# Reading a nanobody interface through its mutations

How does a binder grip a surface that mixes water-avoiding side chains with tyrosine hydroxyls and acidic groups? Covering nonpolar atoms is generally favorable, but polar atoms stripped of water need new partners. A site on a zinc ribbon domain-containing protein from Bacillus poses this problem. All structures and outcomes here are computed, with no laboratory measurement of affinity behind them.

Target: MEHYFCQSCGMPMTSELFGTEKDGGNSRDYCIYCYENGAYTHPDATLKDMIEICVPYIKEEGKTEAEARALLSRTLPYLKRWAAAQTEGGQGR

Starting nanobody: QLQLVESGGGLVQAGGSMRLSCAASRNIYFEAAGWHRQAPGKQRELVAKIVGTKTDYADSVKGRFTISRDNTKNTVYLQMNSLKVEDTAVYYCAARNPFTESDYWGQGTQVTVSS

Co-folded model of the target and the binder:
């Protein structure tokens, strides 16, 4: 399948899971759960909030909570959404 | 393990309205969620689906039913208006985990529409 990963939550995306841009076109960066009409669906969520949302999903793959948090803590900060918030002085989150 | 529990079913007169709720045991932020129904002697059919904010409906319910979700309450809703006798069925909440491709189903709630 396509090699796209959501830059907010890290979920692998197929074409049906792409989020939407303001003009209605598909986002190659963000999934349908995180991004709609050119904006984040939860714009006030922090990186910590996103980790907490994702933990139960990783646990269902058989990892412990500690393993899930370690994986998410080392991967999510480097995604475009979270890296941009950090490099812009954190004002955007 | 995601668990889904439906509520809100019961008896309603034709032309009436009813709202079903589906409570999830954890956040369902990433789940594609939906409602299916099964009338006696018939196959289970998709009624409504929500993926992110995008909704889709069976032709037989378009304009009458609305699916929605509240992620702060881990709940999916089906608002059913202008009910018809043919809407009588057991209604099941369903969700699909996109990471594991697992399907989760509730036990169902009976909706009976009397003429």
């Amino acid at each position: 399948m396509e090699h796209y990963f959501c830059q907010s939550c890290g979920m692998p995306m197929t074409s049906e899971l792409f989020g939407t841009e303001k003009d209605g076109g598909n986002s190659r960066d963000y999934c349908i759960y995180c991004y709609e009409n050119g904006a984040y669906t939860h714009p006030d969520a922090t990186l910590k909030d996103m980790i907490e949302i994702c933990v139960p999903y990783i646990k269902e793959e058989g990892k412990t909570e500690a393993e899930a948090r370690a994986l998410l803590s080392r991967t999510l900060p480097y995604l475009k959404r979270w890296a941009a918030a950090q490099t812009e002085g954190g004002q955007g989150r | 393990q995601l668990q889904l529990v439906e509520s809100g079913g019961g008896l309603v007169q034709a032309g009436g309205s009813m709202r079903l709720s589906c409570a999830a045991s954890r956040n369902i932020y990433f789940e594609a969620a939906g409602w299916h129904r099964q009338a006696p002697g018939k196959q289970r059919e998709l009624v409504a689906k929500i993926v992110g904010t995008k909704t889709d409906y069976a032709d037989s319910v378009k304009g009458r039913f609305t699916i929605s979700r509240d992620n702060t309450k881990n709940t999916v809703y089906l608002q059913m208006n202008s009910l018809k006798v043919e809407d009588t069925a057991v209604y099941y909440c369903a969700a699909r985990n996109p990471f594991t491709e697992s399907d989760y189903w509730g036990q169902g709630t009976q909706v009976t529409v009397s003429s």

Residues are numbered sequentially along each chain, not by an antibody scheme. Each mutant is made from and compared with the working design, the best so far.

## Arg26Leu

What happens when leucine replaces this CDR1 arginine?

Result: Predicted affinity falls sharply. Arg26 lies against target Pro56 and Tyr57, hydrogen-bonds to that tyrosine and forms a salt bridge with target Glu60. Leucine can supply neither polar interaction, which may explain why the mutant cannot be placed reliably.

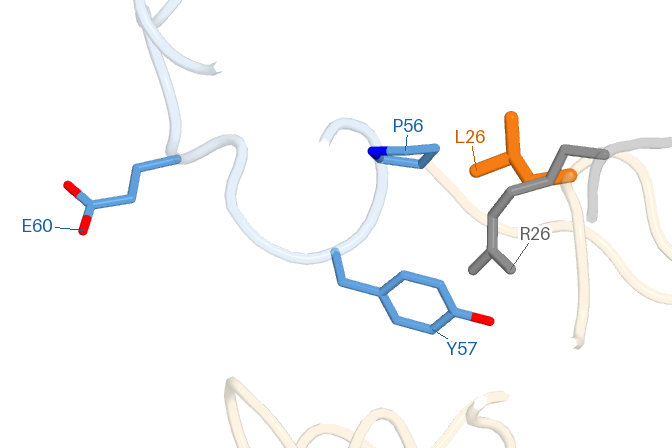
Arg26Leu beside target Pro56, Tyr57 and Glu60, with the old side chain gray, the new one orange and target residues blue. In every panel, a dashed line is a polar contact in that particular model; a bond that most other predictions lack is treated as absent in the text.

## Val51Ile

Does an extra carbon at this CDR2 position matter?

Result: The mutation is predicted to be tolerated, without benefit, and is not kept. Isoleucine covers target Ile32 and Tyr33 as valine does. New contacts elsewhere, with target Glu60 and Glu61, make no evident difference.

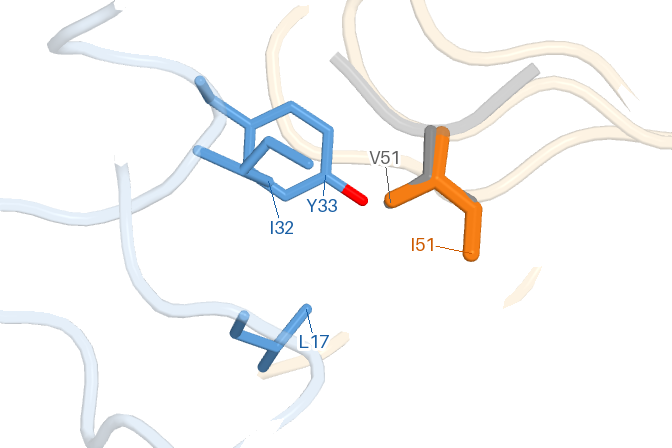
Val51Ile with target Leu17, Ile32 and Tyr33.

## Ala32Val

How does a branched side chain fare in place of this CDR1 alanine?

Result: The mutant is a far better predicted binder and becomes the working design. Alanine only grazes target Tyr33, while valine also brushes Glu16 and Leu17. Binder Lys49 gains a salt bridge to target Glu16, and the backbone of binder Glu31 bonds to target Tyr33, although binder Val51 and Thr53 lose contacts. Valine may act mainly by adjusting how the neighboring loops sit.

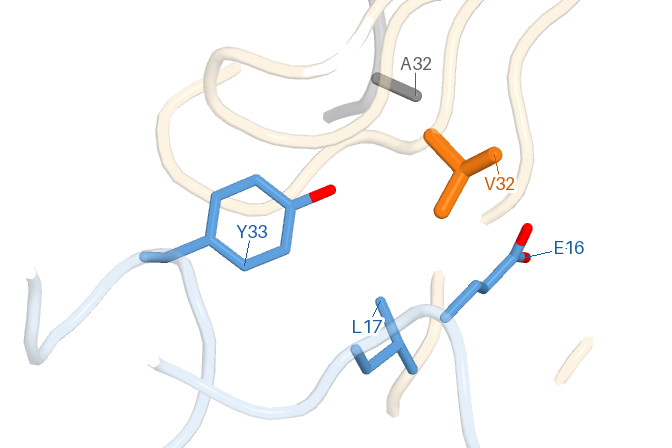
Ala32Val with target Glu16, Leu17 and Tyr33.

## Tyr29Trp

What follows from enlarging this CDR1 aromatic ring?

Result: The modelled interaction gets much weaker. Tryptophan still rests on target His42 and Ile53 but loses tyrosine's hydrogen bonds to target Thr41, His42 and the Tyr33 backbone. This polar patch appears to need the hydroxyl more than extra ring surface.

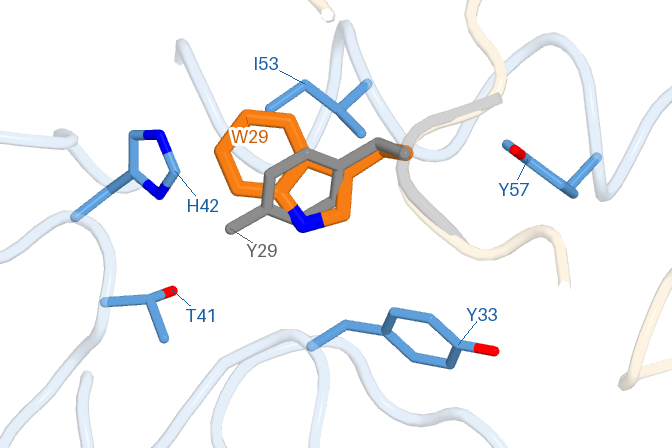
Tyr29Trp with target Tyr33, Thr41, His42, Ile53 and Tyr57.

## Gly52Pro

How does CDR2 respond when glycine becomes proline?

Result: The mutation is predicted to be severely damaging. Proline presses against target Ile32 and Tyr33, which glycine only skims, so the contacts do not explain the loss. The loop may need a backbone shape that proline's ring forbids.

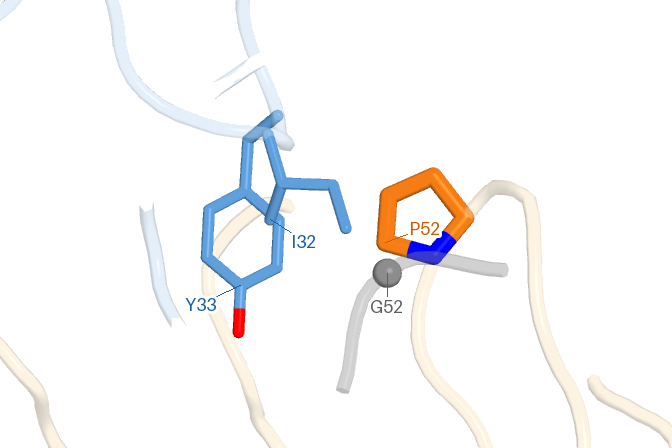
Gly52Pro with target Ile32 and Tyr33.

## Phe30Met

What does a flexible methionine do in place of this CDR1 ring?

Result: Predicted affinity is lower. Phe30 nestles among target Cys9, Met11, Tyr33, Ile53, Cys54 and Tyr57. Methionine misses Ile53 and Cys54, and binder Arg26 and Asn27 lose hydrogen bonds. A rigid ring probably fills this hydrophobic pocket better and steadies the loop.

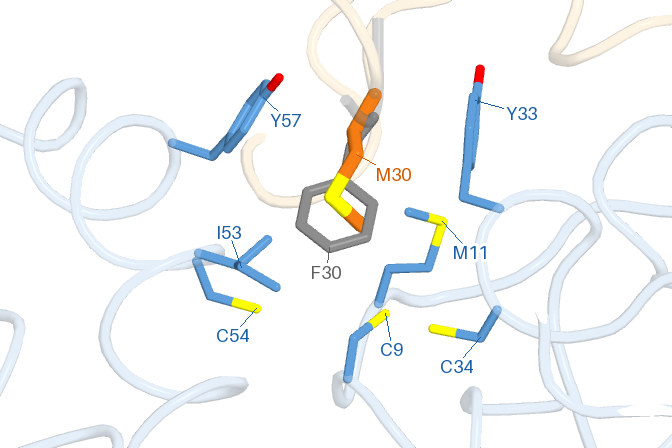
Phe30Met with target Cys9, Met11, Tyr33, Ile53, Cys54 and Tyr57.

## Asn27Thr

Does exchanging one small polar residue for another matter in CDR1?

Result: This is a much poorer predicted binder. Asn27 hydrogen-bonds to the target's Ile53 backbone and, through both side chain and backbone, to its Tyr57. Threonine hardly reaches that tyrosine, suggesting that the amide's length and geometry matter more than polarity alone.

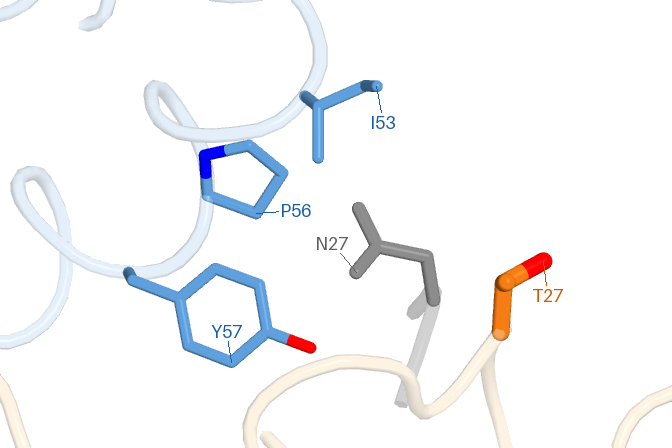
Asn27Thr with target Ile53, Pro56 and Tyr57.

## Phe99Val

What is the effect of a smaller hydrophobic residue in CDR3?

Result: Predicted affinity falls steeply. Phe99 reaches target Cys9, Met11, Cys54, Tyr57 and Ile58, whereas valine meets only Pro12. The salt bridge from binder Lys49 also disappears. Valine seems too short to cover this largely nonpolar surface.

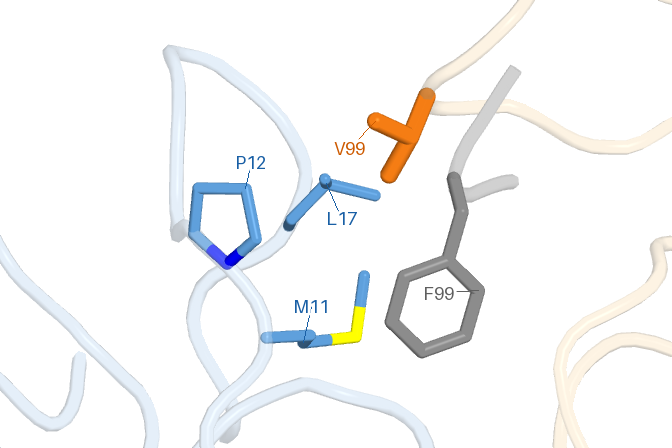
Phe99Val with target Met11, Pro12 and Leu17, the old binder laid onto the new pose.

## Phe30Val

How does compact, branched valine compare with phenylalanine at position 30?

Result: Predicted affinity is far lower, and no dependable binding arrangement emerges. Valine presumably leaves empty much of the pocket around target Tyr33 and Tyr57, which the longer methionine partly fills.

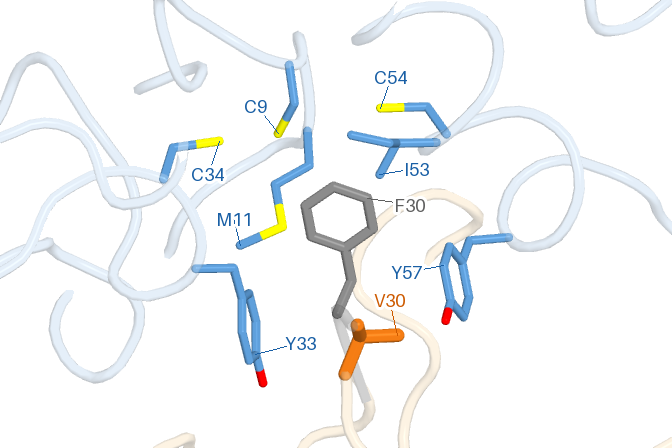
Phe30Val with target Cys9, Met11, Tyr33, Ile53, Cys54 and Tyr57.

## Glu31Ala

What happens when this CDR1 glutamate is trimmed to alanine?

Result: Predicted affinity rises, and the working design now carries Glu31Ala/Ala32Val. The backbone hydrogen bond to target Tyr33 survives, while side-chain contact with target Tyr57 goes, as does binder Tyr104's bond to target Glu60. Lost contacts do not explain a gain. Removing a long, acidic side chain near the target's Glu60 may relieve crowding or repulsion.

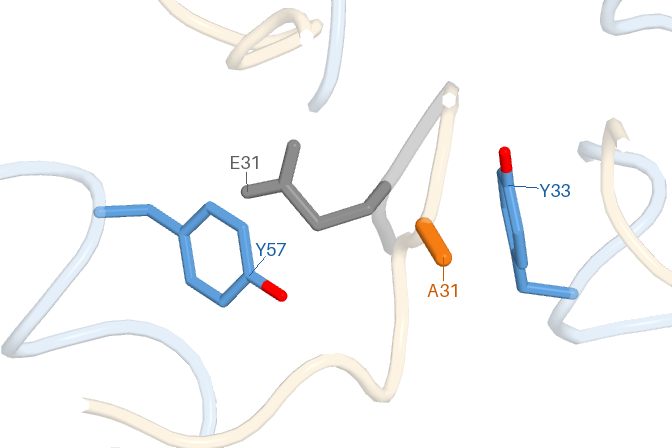
Glu31Ala with target Tyr33 and Tyr57.

## Phe30Val alongside Ala31

With alanine next door, how does valine fare at position 30?

Result: Again the mutant is a far poorer predicted binder. Phenylalanine's broad contact with the target pocket gives way to an uncertain placement, so the need for bulk appears to persist.

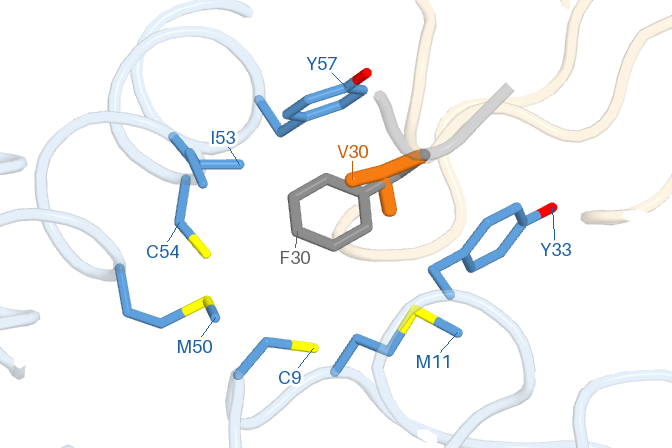
Phe30Val with target Cys9, Met11, Tyr33, Met50, Ile53, Cys54 and Tyr57.

## Asn97Arg

What does a positive charge bring to this CDR3 position?

Result: The modelled interaction becomes far weaker. Asn97 sits against target Tyr57 and hydrogen-bonds to its backbone and to target Glu60. Arginine could in principle pair with that glutamate, but the mutant has no convincing docked position. It is probably too long for the space.

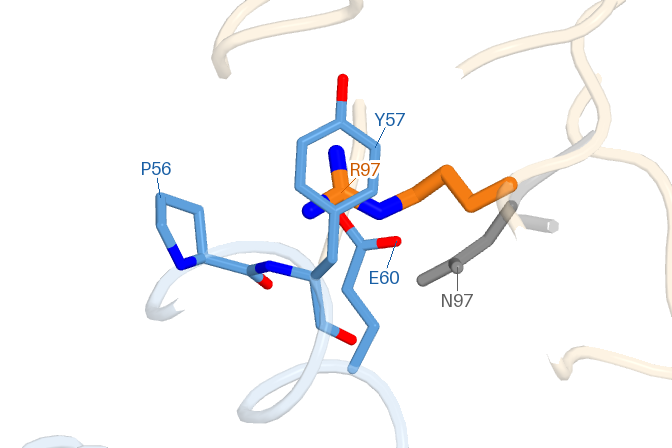
Asn97Arg, laid onto the earlier design's pose, with target Pro56, Tyr57 and Glu60.

## Ala31Leu

How does a larger, uncharged side chain do at position 31?

Result: Predicted affinity falls. Leucine keeps the backbone bond to target Tyr33 and adds contact with target Tyr57, but binder Pro98 loses touch with that tyrosine. Like glutamate, leucine may be too long to fit comfortably.

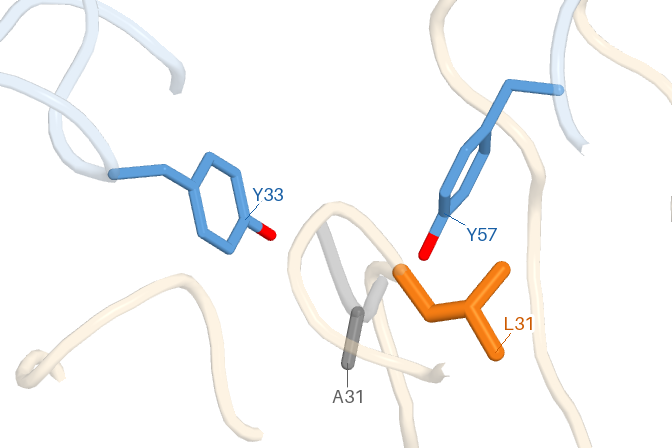
Ala31Leu with target Tyr33 and Tyr57.

## Phe30Met alongside Ala31

What does methionine do at position 30 in this working design?

Result: It makes a poorer predicted binder. This time methionine touches the same target residues as phenylalanine, yet binder Asn27 again loses its bond to the target's Ile53 backbone. The ring's shape may matter as well as its reach.

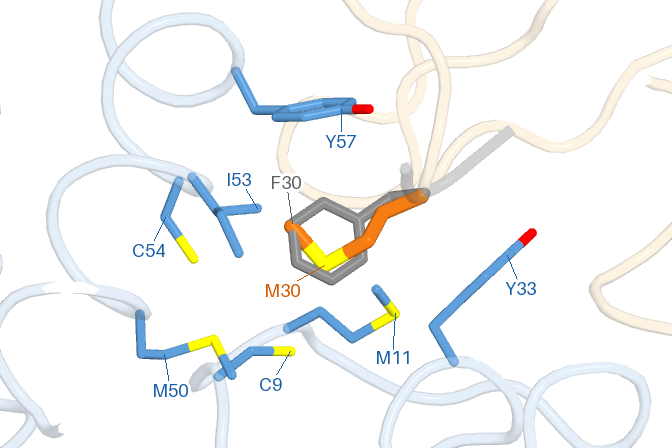
Phe30Met with target Cys9, Met11, Tyr33, Met50, Ile53, Cys54 and Tyr57.

## Val51Ile alongside Ala31 and Val32

How does isoleucine fare at position 51 now that CDR1 has changed?

Result: Predicted affinity is essentially unchanged, and valine stays. Either residue now leans on target Glu16, and the extra carbon finds no new partner.

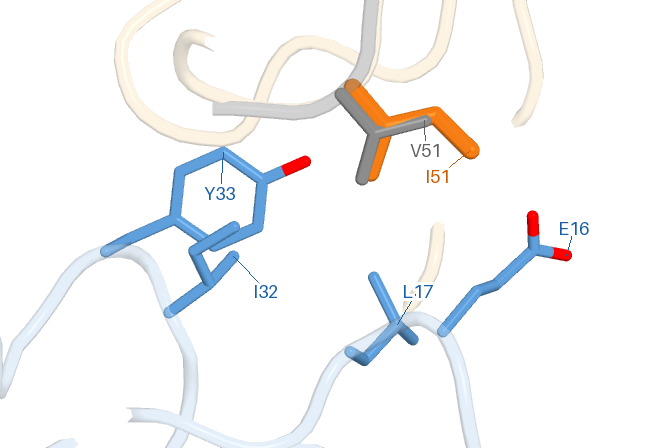
Val51Ile with target Glu16, Leu17, Ile32 and Tyr33.

## Ala31Val

What about valine, between alanine and leucine in size?

Result: The mutation is predicted to be tolerated but no better, so alanine stays. Valine keeps the backbone bond to target Tyr33 and meets target Tyr57, which binder Pro98 no longer touches. Leucine does the same, so these contacts do not explain the difference; valine's shorter reach may cause less crowding.

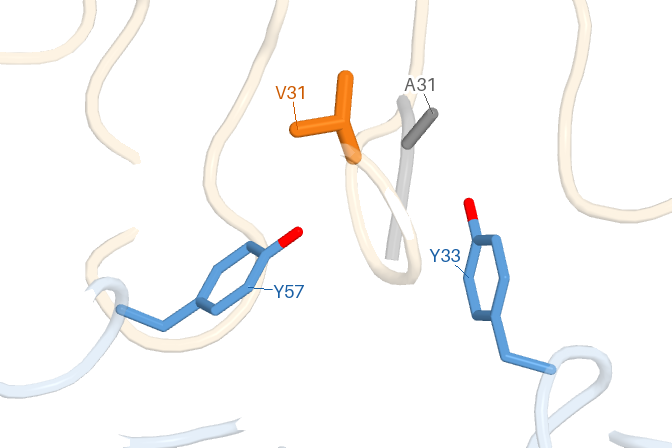
Ala31Val with target Tyr33 and Tyr57.

## Pro98Trp

What follows when tryptophan replaces this CDR3 proline?

Result: The mutation is predicted to be highly damaging, leaving the binder's position unresolved. Pro98 fits against target Met11 and Tyr57. Tryptophan may overfill that space, loosen a loop shape that proline holds, or both.

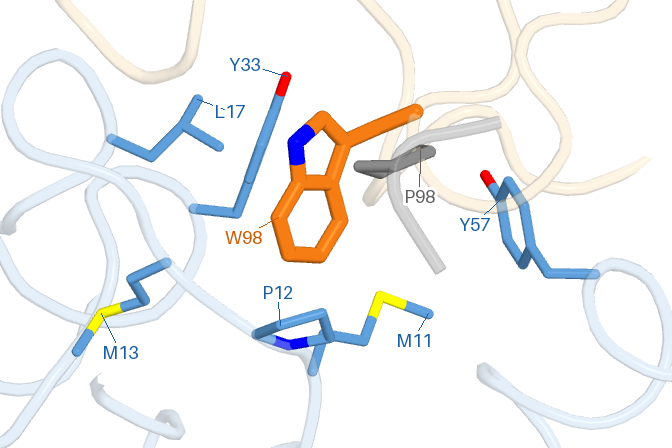
Pro98Trp with target Met11, Pro12, Met13, Leu17, Tyr33 and Tyr57.

## What this target wants

The best design overall is Glu31Ala/Ala32Val, a far better predicted binder than the start.

Final sequence: QLQLVESGGGLVQAGGSMRLSCAASRNIYFAVAGWHRQAPGKQRELVAKIVGTKTDYADSVKGRFTISRDNTKNTVYLQMNSLKVEDTAVYYCAARNPFTESDYWGQGTQVTVSS

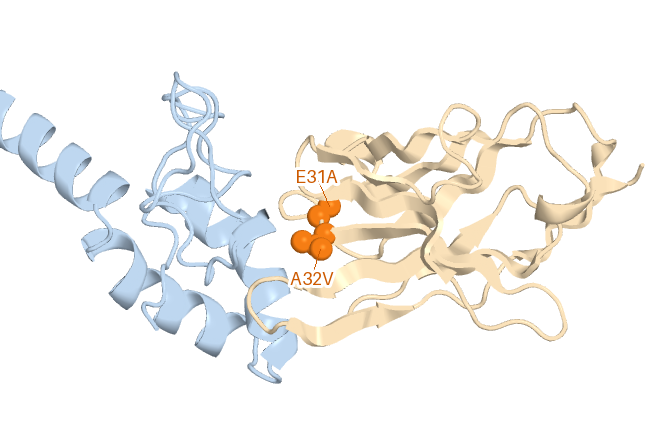
The final complex, with the target pale blue, the binder pale orange and the Glu31Ala/Ala32Val side chains as orange spheres.

The predictions favor a binder whose CDR1 and CDR3 surround target Tyr57. Binder Phe30 and Phe99 supply large aromatic rings for the hydrophobic surface around target Cys9, Met11 and Cys54, with compact Pro98 beside them in the binder. Around this core, the favored polar residues are specific: Arg26 for its salt bridge to target Glu60, Asn27 and Asn97 for short amides that reach the target backbone, and Tyr29 for its hydroxyl near target His42.

Elsewhere in the binder, the predictions favor valine over alanine at 32, alanine or valine at 31, and glycine over proline at 52, while 51 accepts valine or isoleucine. They argue against replacing the core rings with smaller or more flexible groups, removing the surrounding hydrogen bonds, or putting long or bulky side chains at 31, 97 and 98.